Interviewer: What makes this site chemically hard to bind?

Designer: The target offers a mostly nonpolar surface, with Ile70, Pro75, Pro76, Ala91, Pro93 and Trp99, but positive charges sit close by at Arg85, Arg134 and Lys135. A binder has to cover the greasy part snugly without putting the wrong charge or polarity in the wrong place.

Interviewer: The target is a polyketide cyclase from Mycobacteriaceae, and the binder is a 67-residue miniprotein. Here are the two sequences.

Target: MTDVHTALAPFRVDDAAFDDWIDLKADTIENELPSLGALPGPAALLGGLVEEATTIGPLVGDRRVEIQLIVADDPPGPGYVLIVRPRGNPALPGLTTGWTHLTFPDPEDEPRDALWRYLTTICDQANQLLTDPRKVLP

Starting binder: DPDGTEIKIYELKESEIEENIYEIILLVEIIKDGETTYNIVIIILDKDGNPLITYIYTPEGVDIYRN

Designer: One caution: the structures and the outcomes alike are computed, resting on how a model scores the interface, and nothing here has been measured.

Interviewer: The first variant combines p.Tyr10Ile, p.Ile25Gln and p.Tyr38Leu. In the starting binder, Tyr10 lies on the target's Pro75 and Pro76, Ile25 on Ile70, and Tyr38 on Pro76 and Trp99. What do these edits do to the strength of the complex?

Designer: They weaken it badly, by prediction, so the start remains the best design so far. The model can't place this variant reliably, so there are no new contacts to read. Gln25 puts a polar group where a nonpolar one met Ile70, and Leu38 gives up an aromatic ring beside Trp99. Either may contribute, but the edits came together.

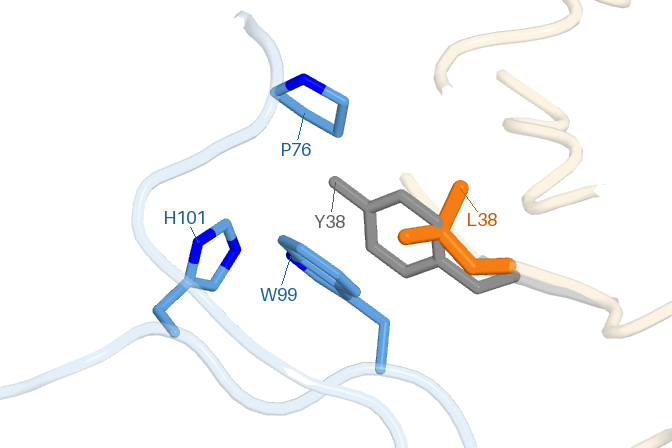
The binder edit p.Tyr38Leu near target residues Pro76, Trp99 and His101, with the old side chain gray, the new one orange and the target blue. These views use one predicted model apiece and draw its polar contacts as dashes; the discussion ignores those that don't recur across predictions.

Interviewer: Next come p.Ile17Val, p.Glu23Asp and p.Tyr55Phe. Ile17 rests on the target's Pro90 and Ala91, Glu23 forms a salt bridge with Arg85, and Tyr55 sits against Pro93. Should this set be avoided?

Designer: Yes, predicted binding drops, and the start is kept. Val17 touches only Pro90, Phe55 stays on Pro93, and Asp23 has no lasting contact with the target. Asp is one carbon shorter than Glu, which may be why the salt bridge goes, but the loss can't be pinned on one edit.

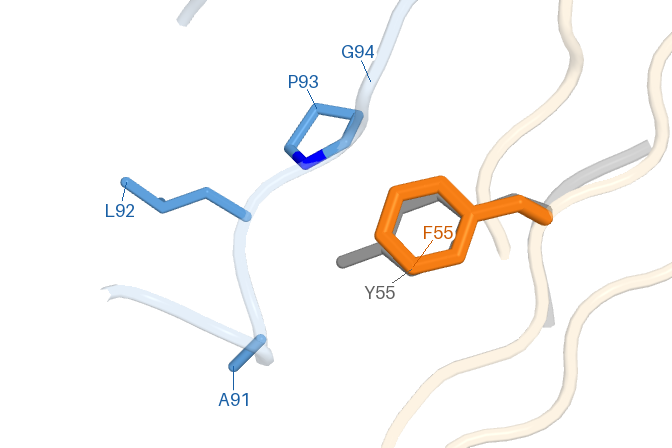
The binder edit p.Tyr55Phe near target residues Ala91, Leu92, Pro93 and Gly94.

Interviewer: Now p.Tyr55Asp, p.Pro59Arg and p.Ile64Glu. Tyr55 covers Pro93, Pro59 only grazes the target's Arg134, and Ile64 has no stable contact. Should I expect binding to stay intact, or change?

Designer: Change, and much for the worse, according to the model. The start stays in place. No trustworthy pose comes back. Asp55 would set a negative charge against nonpolar Pro93, and Arg59 would bring a positive charge towards Arg134. Both are plausible costs, neither tested alone.

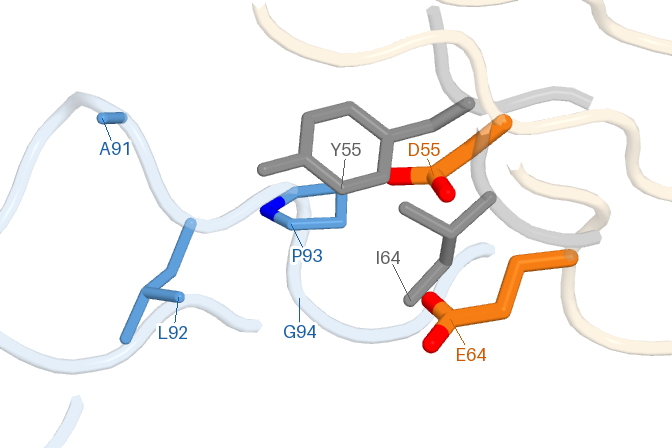
The binder edits p.Tyr55Asp and p.Ile64Glu, with target residues Ala91, Leu92, Pro93 and Gly94.

Interviewer: The following variant carries p.Tyr10Met, p.Leu12Val and p.Pro59Leu. Tyr10 lies on Pro75 and Pro76, Leu12 on Ile70, and Pro59 just reaches Arg134. Gain, loss or no change?

Designer: A large predicted loss, so none of these edits is carried forward. Again the pose is unreliable. Val12 is smaller than Leu12 and may fill the space over Ile70 less well, though the three edits can't be separated.

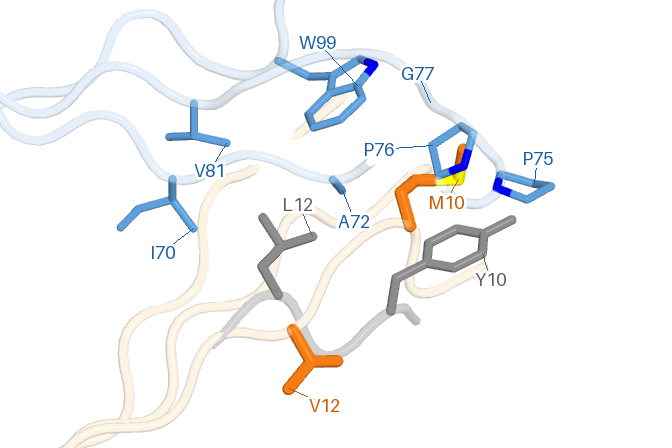
The binder edits p.Tyr10Met and p.Leu12Val near target residues Ile70, Pro75, Pro76 and Trp99.

Interviewer: Take p.Ile17Met, p.Glu29Val and p.Pro59Trp. Ile17 covers Pro90 and Ala91, while Glu29 and Pro59 have only marginal contact, with Pro76 and Arg134. How would these edits change the interaction with the target?

Designer: They would weaken it, the model suggests, and the start still leads. Met17 keeps Pro90 but loses Ala91, and Val29 loses its slight contact. Trp59 does settle against Arg134, yet that extra contact doesn't rescue the set. Which edit costs most is unclear.

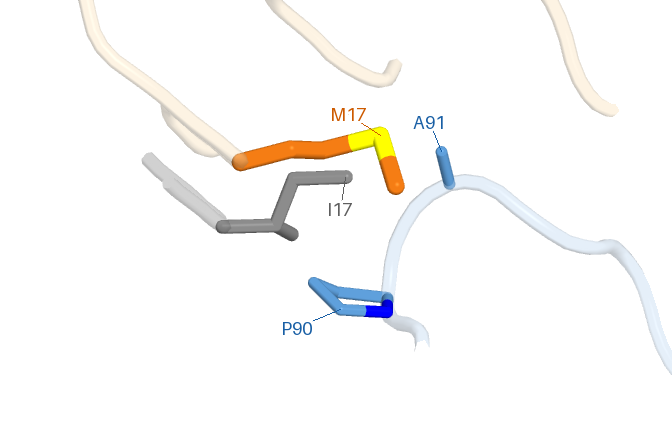
The binder edit p.Ile17Met at target residues Pro90 and Ala91.

Interviewer: A single edit this time, p.Leu27Ile. Leu27 nestles against the target's Pro76 and Trp99. Estimate whether it improves, impairs or maintains binding.

Designer: It likely impairs binding, so Leu27 stays. Ile27 still touches both Pro76 and Trp99, so the contacts don't explain the drop. The two side chains are the same size but branch at different points, so shape may matter here.

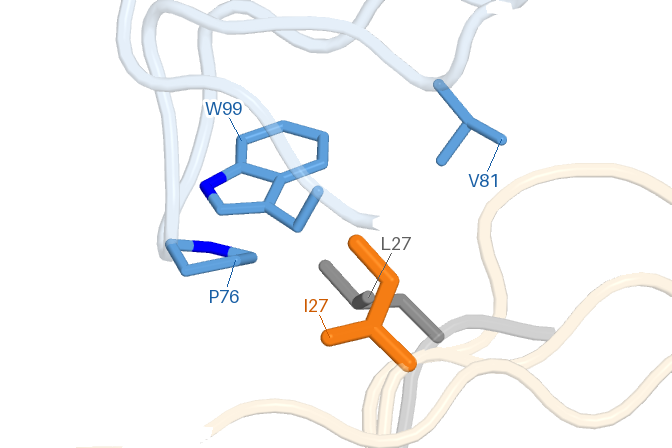
The binder edit p.Leu27Ile near target residues Pro76, Val81 and Trp99.

Interviewer: The same position changes again in p.Leu27Gln, alongside p.Ile53Met and p.Ile64Asn. Neither Ile53 nor Ile64 has a stable target contact. What does this variant do to the strength of the complex?

Designer: It is predicted to weaken it severely, and the start holds its place. The model finds no dependable pose. Gln27 would swap a nonpolar side chain for a polar one against Pro76 and Trp99, a likely problem, though the other two edits may add to it.

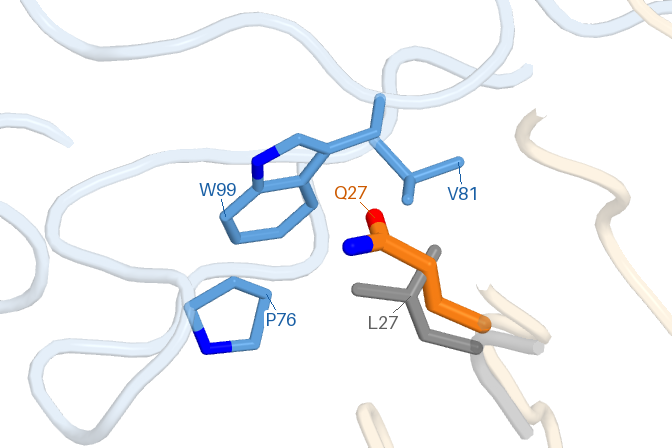
The binder edit p.Leu27Gln near target residues Pro76, Val81 and Trp99.

Interviewer: Should p.Tyr10Phe be avoided? It removes only the hydroxyl from the ring on Pro75 and Pro76.

Designer: Not necessarily; it's predicted to be neutral. With no gain, the start is kept. Phe10 covers the same two prolines, which suggests that the hydroxyl adds little.

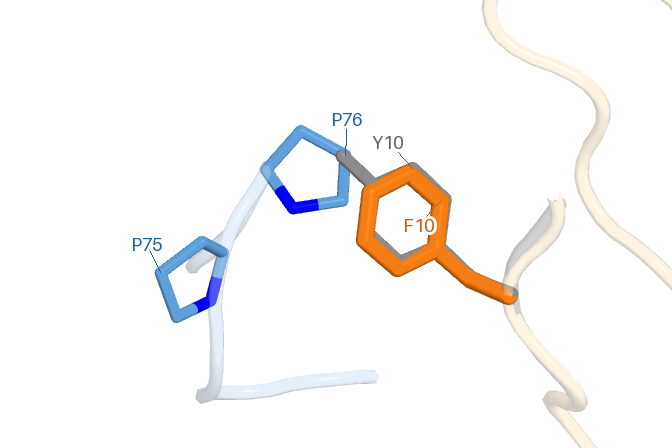
The binder edit p.Tyr10Phe at target residues Pro75 and Pro76.

Interviewer: Then p.Leu12Val returns, with p.Ile25Glu and p.Ile64Ala. Leu12 and Ile25 both lie on the target's Ile70. Should I expect binding to stay intact, or change?

Designer: Change, for much the worse, in the model's estimate, and the start remains ahead. The pose is again too uncertain to interpret. Glu25 would place a charge against Ile70, which is probably unfavorable, but the other edits could share the blame.

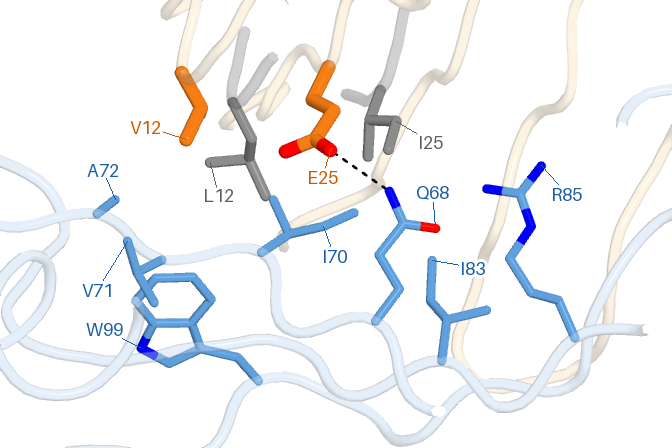
The binder edits p.Leu12Val and p.Ile25Glu near target residues Ile70, Arg85 and Trp99.

Interviewer: Next, p.Ile17Val with p.Glu23Arg and p.Asp63Tyr. Glu23 has its salt bridge with Arg85, Ile17 lies on Pro90 and Ala91, and Asp63 touches nothing steadily. Gain, loss or no change?

Designer: A plain gain, by prediction, and all three edits carry forward in the new best design so far. Val17 keeps both contacts. Arg23 hydrogen-bonds to the target's Gln68, despite lying near the like charge of Arg85. Tyr63 now covers Leu137, and the binder's backbone at Thr58 and Val62 gains hydrogen bonds to Arg134, Lys135 and Leu137. The added contacts at this end may outweigh the lost salt bridge, but no single edit can claim the gain.

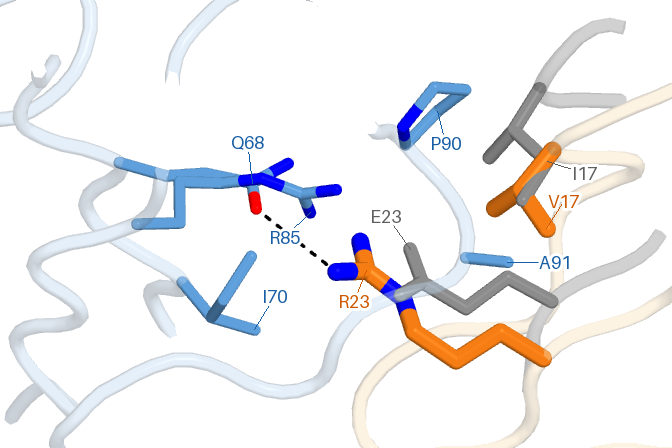
The binder edits p.Glu23Arg and p.Ile17Val near target residues Gln68, Arg85, Pro90 and Ala91.

Interviewer: On that design, how would p.Tyr10Lys change the interaction with the target? Tyr10 still covers Pro75 and Pro76.

Designer: It likely wouldn't change it, so Tyr10 is retained. Lys10 makes only slight contact with Ala72, Asp74, Pro75 and Pro76, and Val17 loses Ala91. This position seems to carry little of the predicted binding, perhaps because its neighbors do most of the work.

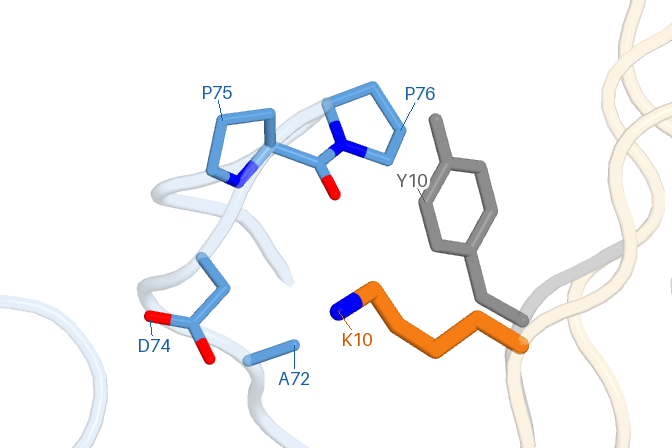
The binder edit p.Tyr10Lys near target residues Ala72, Asp74, Pro75 and Pro76.

Interviewer: Estimate whether p.Tyr55Asn improves, impairs or maintains binding. Tyr55 sits on Pro93.

Designer: It likely improves binding, and by a large margin. Asn55 is carried forward in the new best design so far. It still touches Pro93, while Ile44 gains Ala91 and Pro93, and Ile53 gains Pro93. Val17 loses Ala91. Asn is much smaller than Tyr, and uncharged, so it may leave room for those isoleucines to close in.

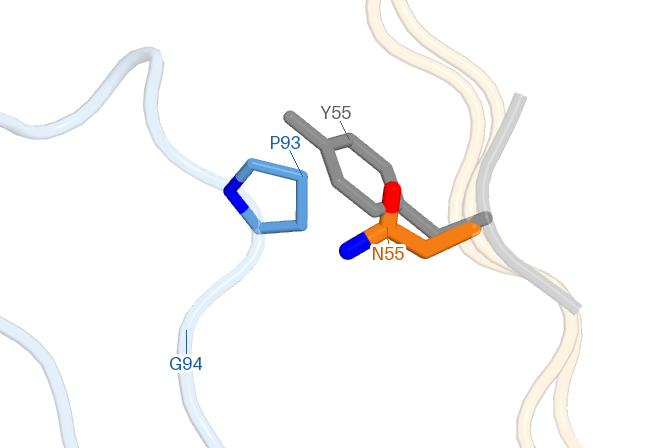
The binder edit p.Tyr55Asn at target residues Pro93 and Gly94.

Interviewer: Back to position 27, with p.Leu27Phe alone. Leu27 still lies on Pro76 and Trp99. What does the edit do to the strength of the complex?

Designer: It weakens it greatly, the model predicts, so Leu27 is kept. Phe27 reaches the same two residues, but neighboring Tyr38 loses Pro76, Trp99 and His101. The bulkier ring probably crowds Tyr38 out.

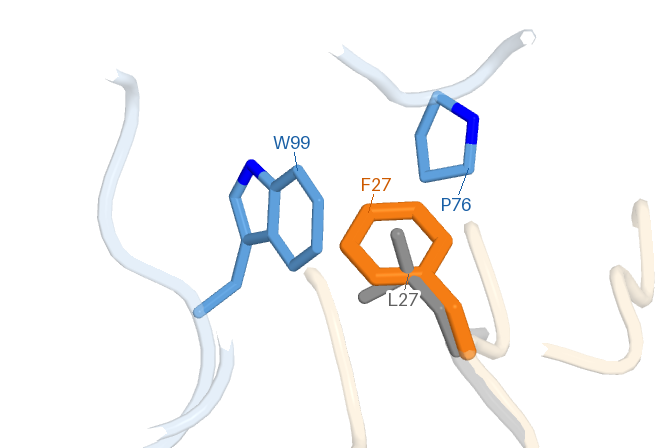
The binder edit p.Leu27Phe at target residues Pro76 and Trp99.

Interviewer: Should p.Tyr10Phe, p.Asn20Gly and p.Val62Leu be avoided as a set? Tyr10 covers the two prolines, Asn20 touches nothing steadily, and Val62 rests on Val136 while its backbone bonds to that of Lys135 and Leu137.

Designer: Not necessarily; the set is predicted to be neutral, and the best design so far is unchanged. Phe10 keeps its prolines, and Gly20 still has no lasting contact. Leu62 keeps the backbone bonds and Val136, and adds Arg134. Swapping one nonpolar side chain for another seems to be tolerated there.

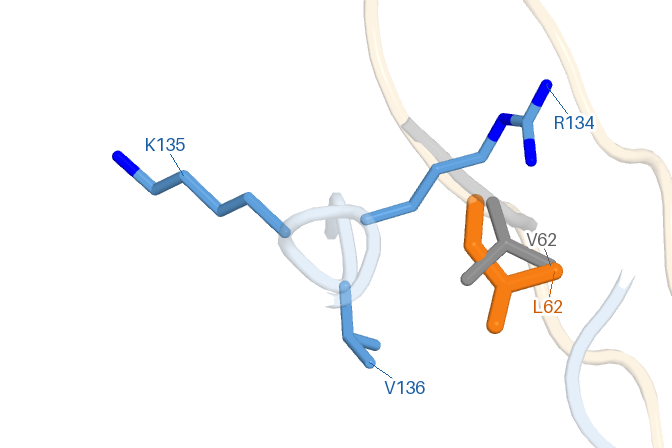
The binder edit p.Val62Leu near target residues Arg134, Lys135 and Val136.

Interviewer: Now p.Asp1Leu, at the very start of the chain, where Asp1 has no stable target contact. Should I expect binding to stay intact, or change?

Designer: Stay intact, by prediction, so Asp1 remains. Leu1 makes no steady contact either, which fits the lack of effect.

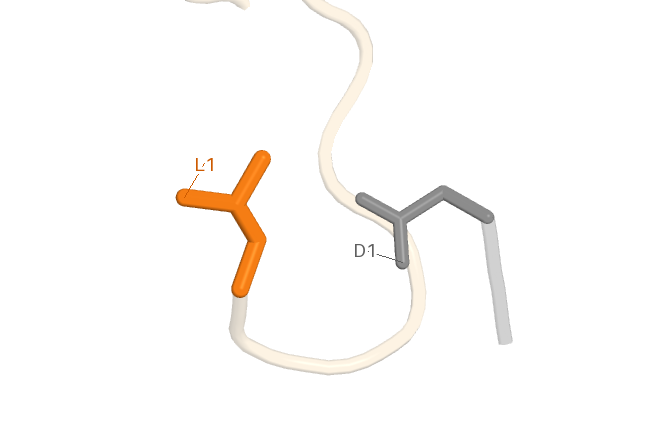
The binder edit p.Asp1Leu, with no target residue close enough to be drawn.

Interviewer: Then p.Ile42Met, p.Ile44Val and p.Tyr63Leu. Ile42 lies on Pro93, Ile44 on Ala91 and Pro93, and Tyr63 on Leu137. Gain, loss or no change?

Designer: A large predicted loss, and none of the three is adopted. Met42 reaches Ile83, Pro93 and Thr96, but Val44 loses Pro93 and Leu63 loses Leu137. Contacts from Tyr38, Tyr57 and Thr58 to His101 and Arg134 go too, though Glu60 gains a backbone bond to Lys135. The smaller side chains at 44 and 63 may cover less surface, but the shares can't be divided.

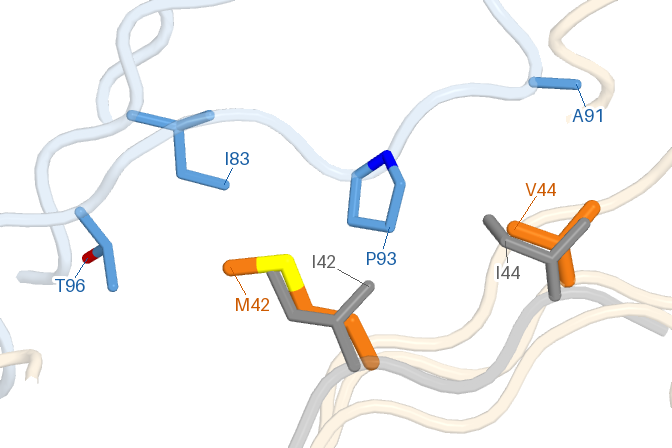
The binder edits p.Ile42Met and p.Ile44Val near target residues Ile83, Ala91, Pro93 and Thr96.

Interviewer: Which design finishes on top?

Designer: The one carrying p.Ile17Val, p.Glu23Arg, p.Asp63Tyr and p.Tyr55Asn. It is predicted to bind far better than the start.

Final binder: DPDGTEIKIYELKESEVEENIYRIILLVEIIKDGETTYNIVIIILDKDGNPLITNIYTPEGVYIYRN

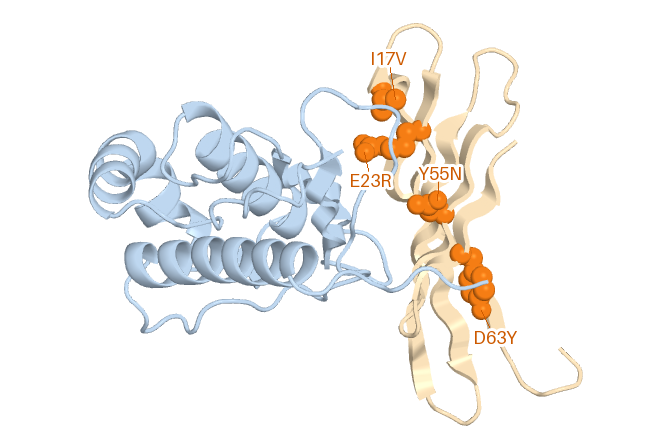
The whole final complex, with the target pale blue, the binder pale orange, and the side chains that differ from the start shown as orange spheres.

Interviewer: So what does this target want from a binder?

Designer: The predictions favor a closely fitted nonpolar center. Leu27 is the clearest case: Ile and Phe each cost predicted binding on their own, so size and shape both seem to matter against Pro76 and Trp99. Tyr38 shares that patch and looks worth keeping, though it was replaced only alongside other edits. Leu12 and Ile25 suit the area around Ile70 and Trp99, and polar or charged replacements at 25 appear only in variants that fare badly, never alone.

Around Ala91 and Pro93, the predictions favor a small, uncharged Asn55 with isoleucines at 42, 44 and 53 beside it. Asp55 appears only in a failing combination, so avoiding a charge there is a reasonable guess, not a proven rule. Near the target's Arg134 to Leu137, Tyr63 and the binder's own backbone add contacts, and Val62 can become Leu in a set that stays neutral. Arg23 works within a winning set, so the original salt bridge to Arg85 isn't essential.

Position 10 is forgiving, since Phe and Lys both look neutral there, and position 1 hardly matters. The main things to avoid are bulk that pushes Tyr38 aside and, more tentatively, polar groups buried against Ile70, Pro76 or Trp99.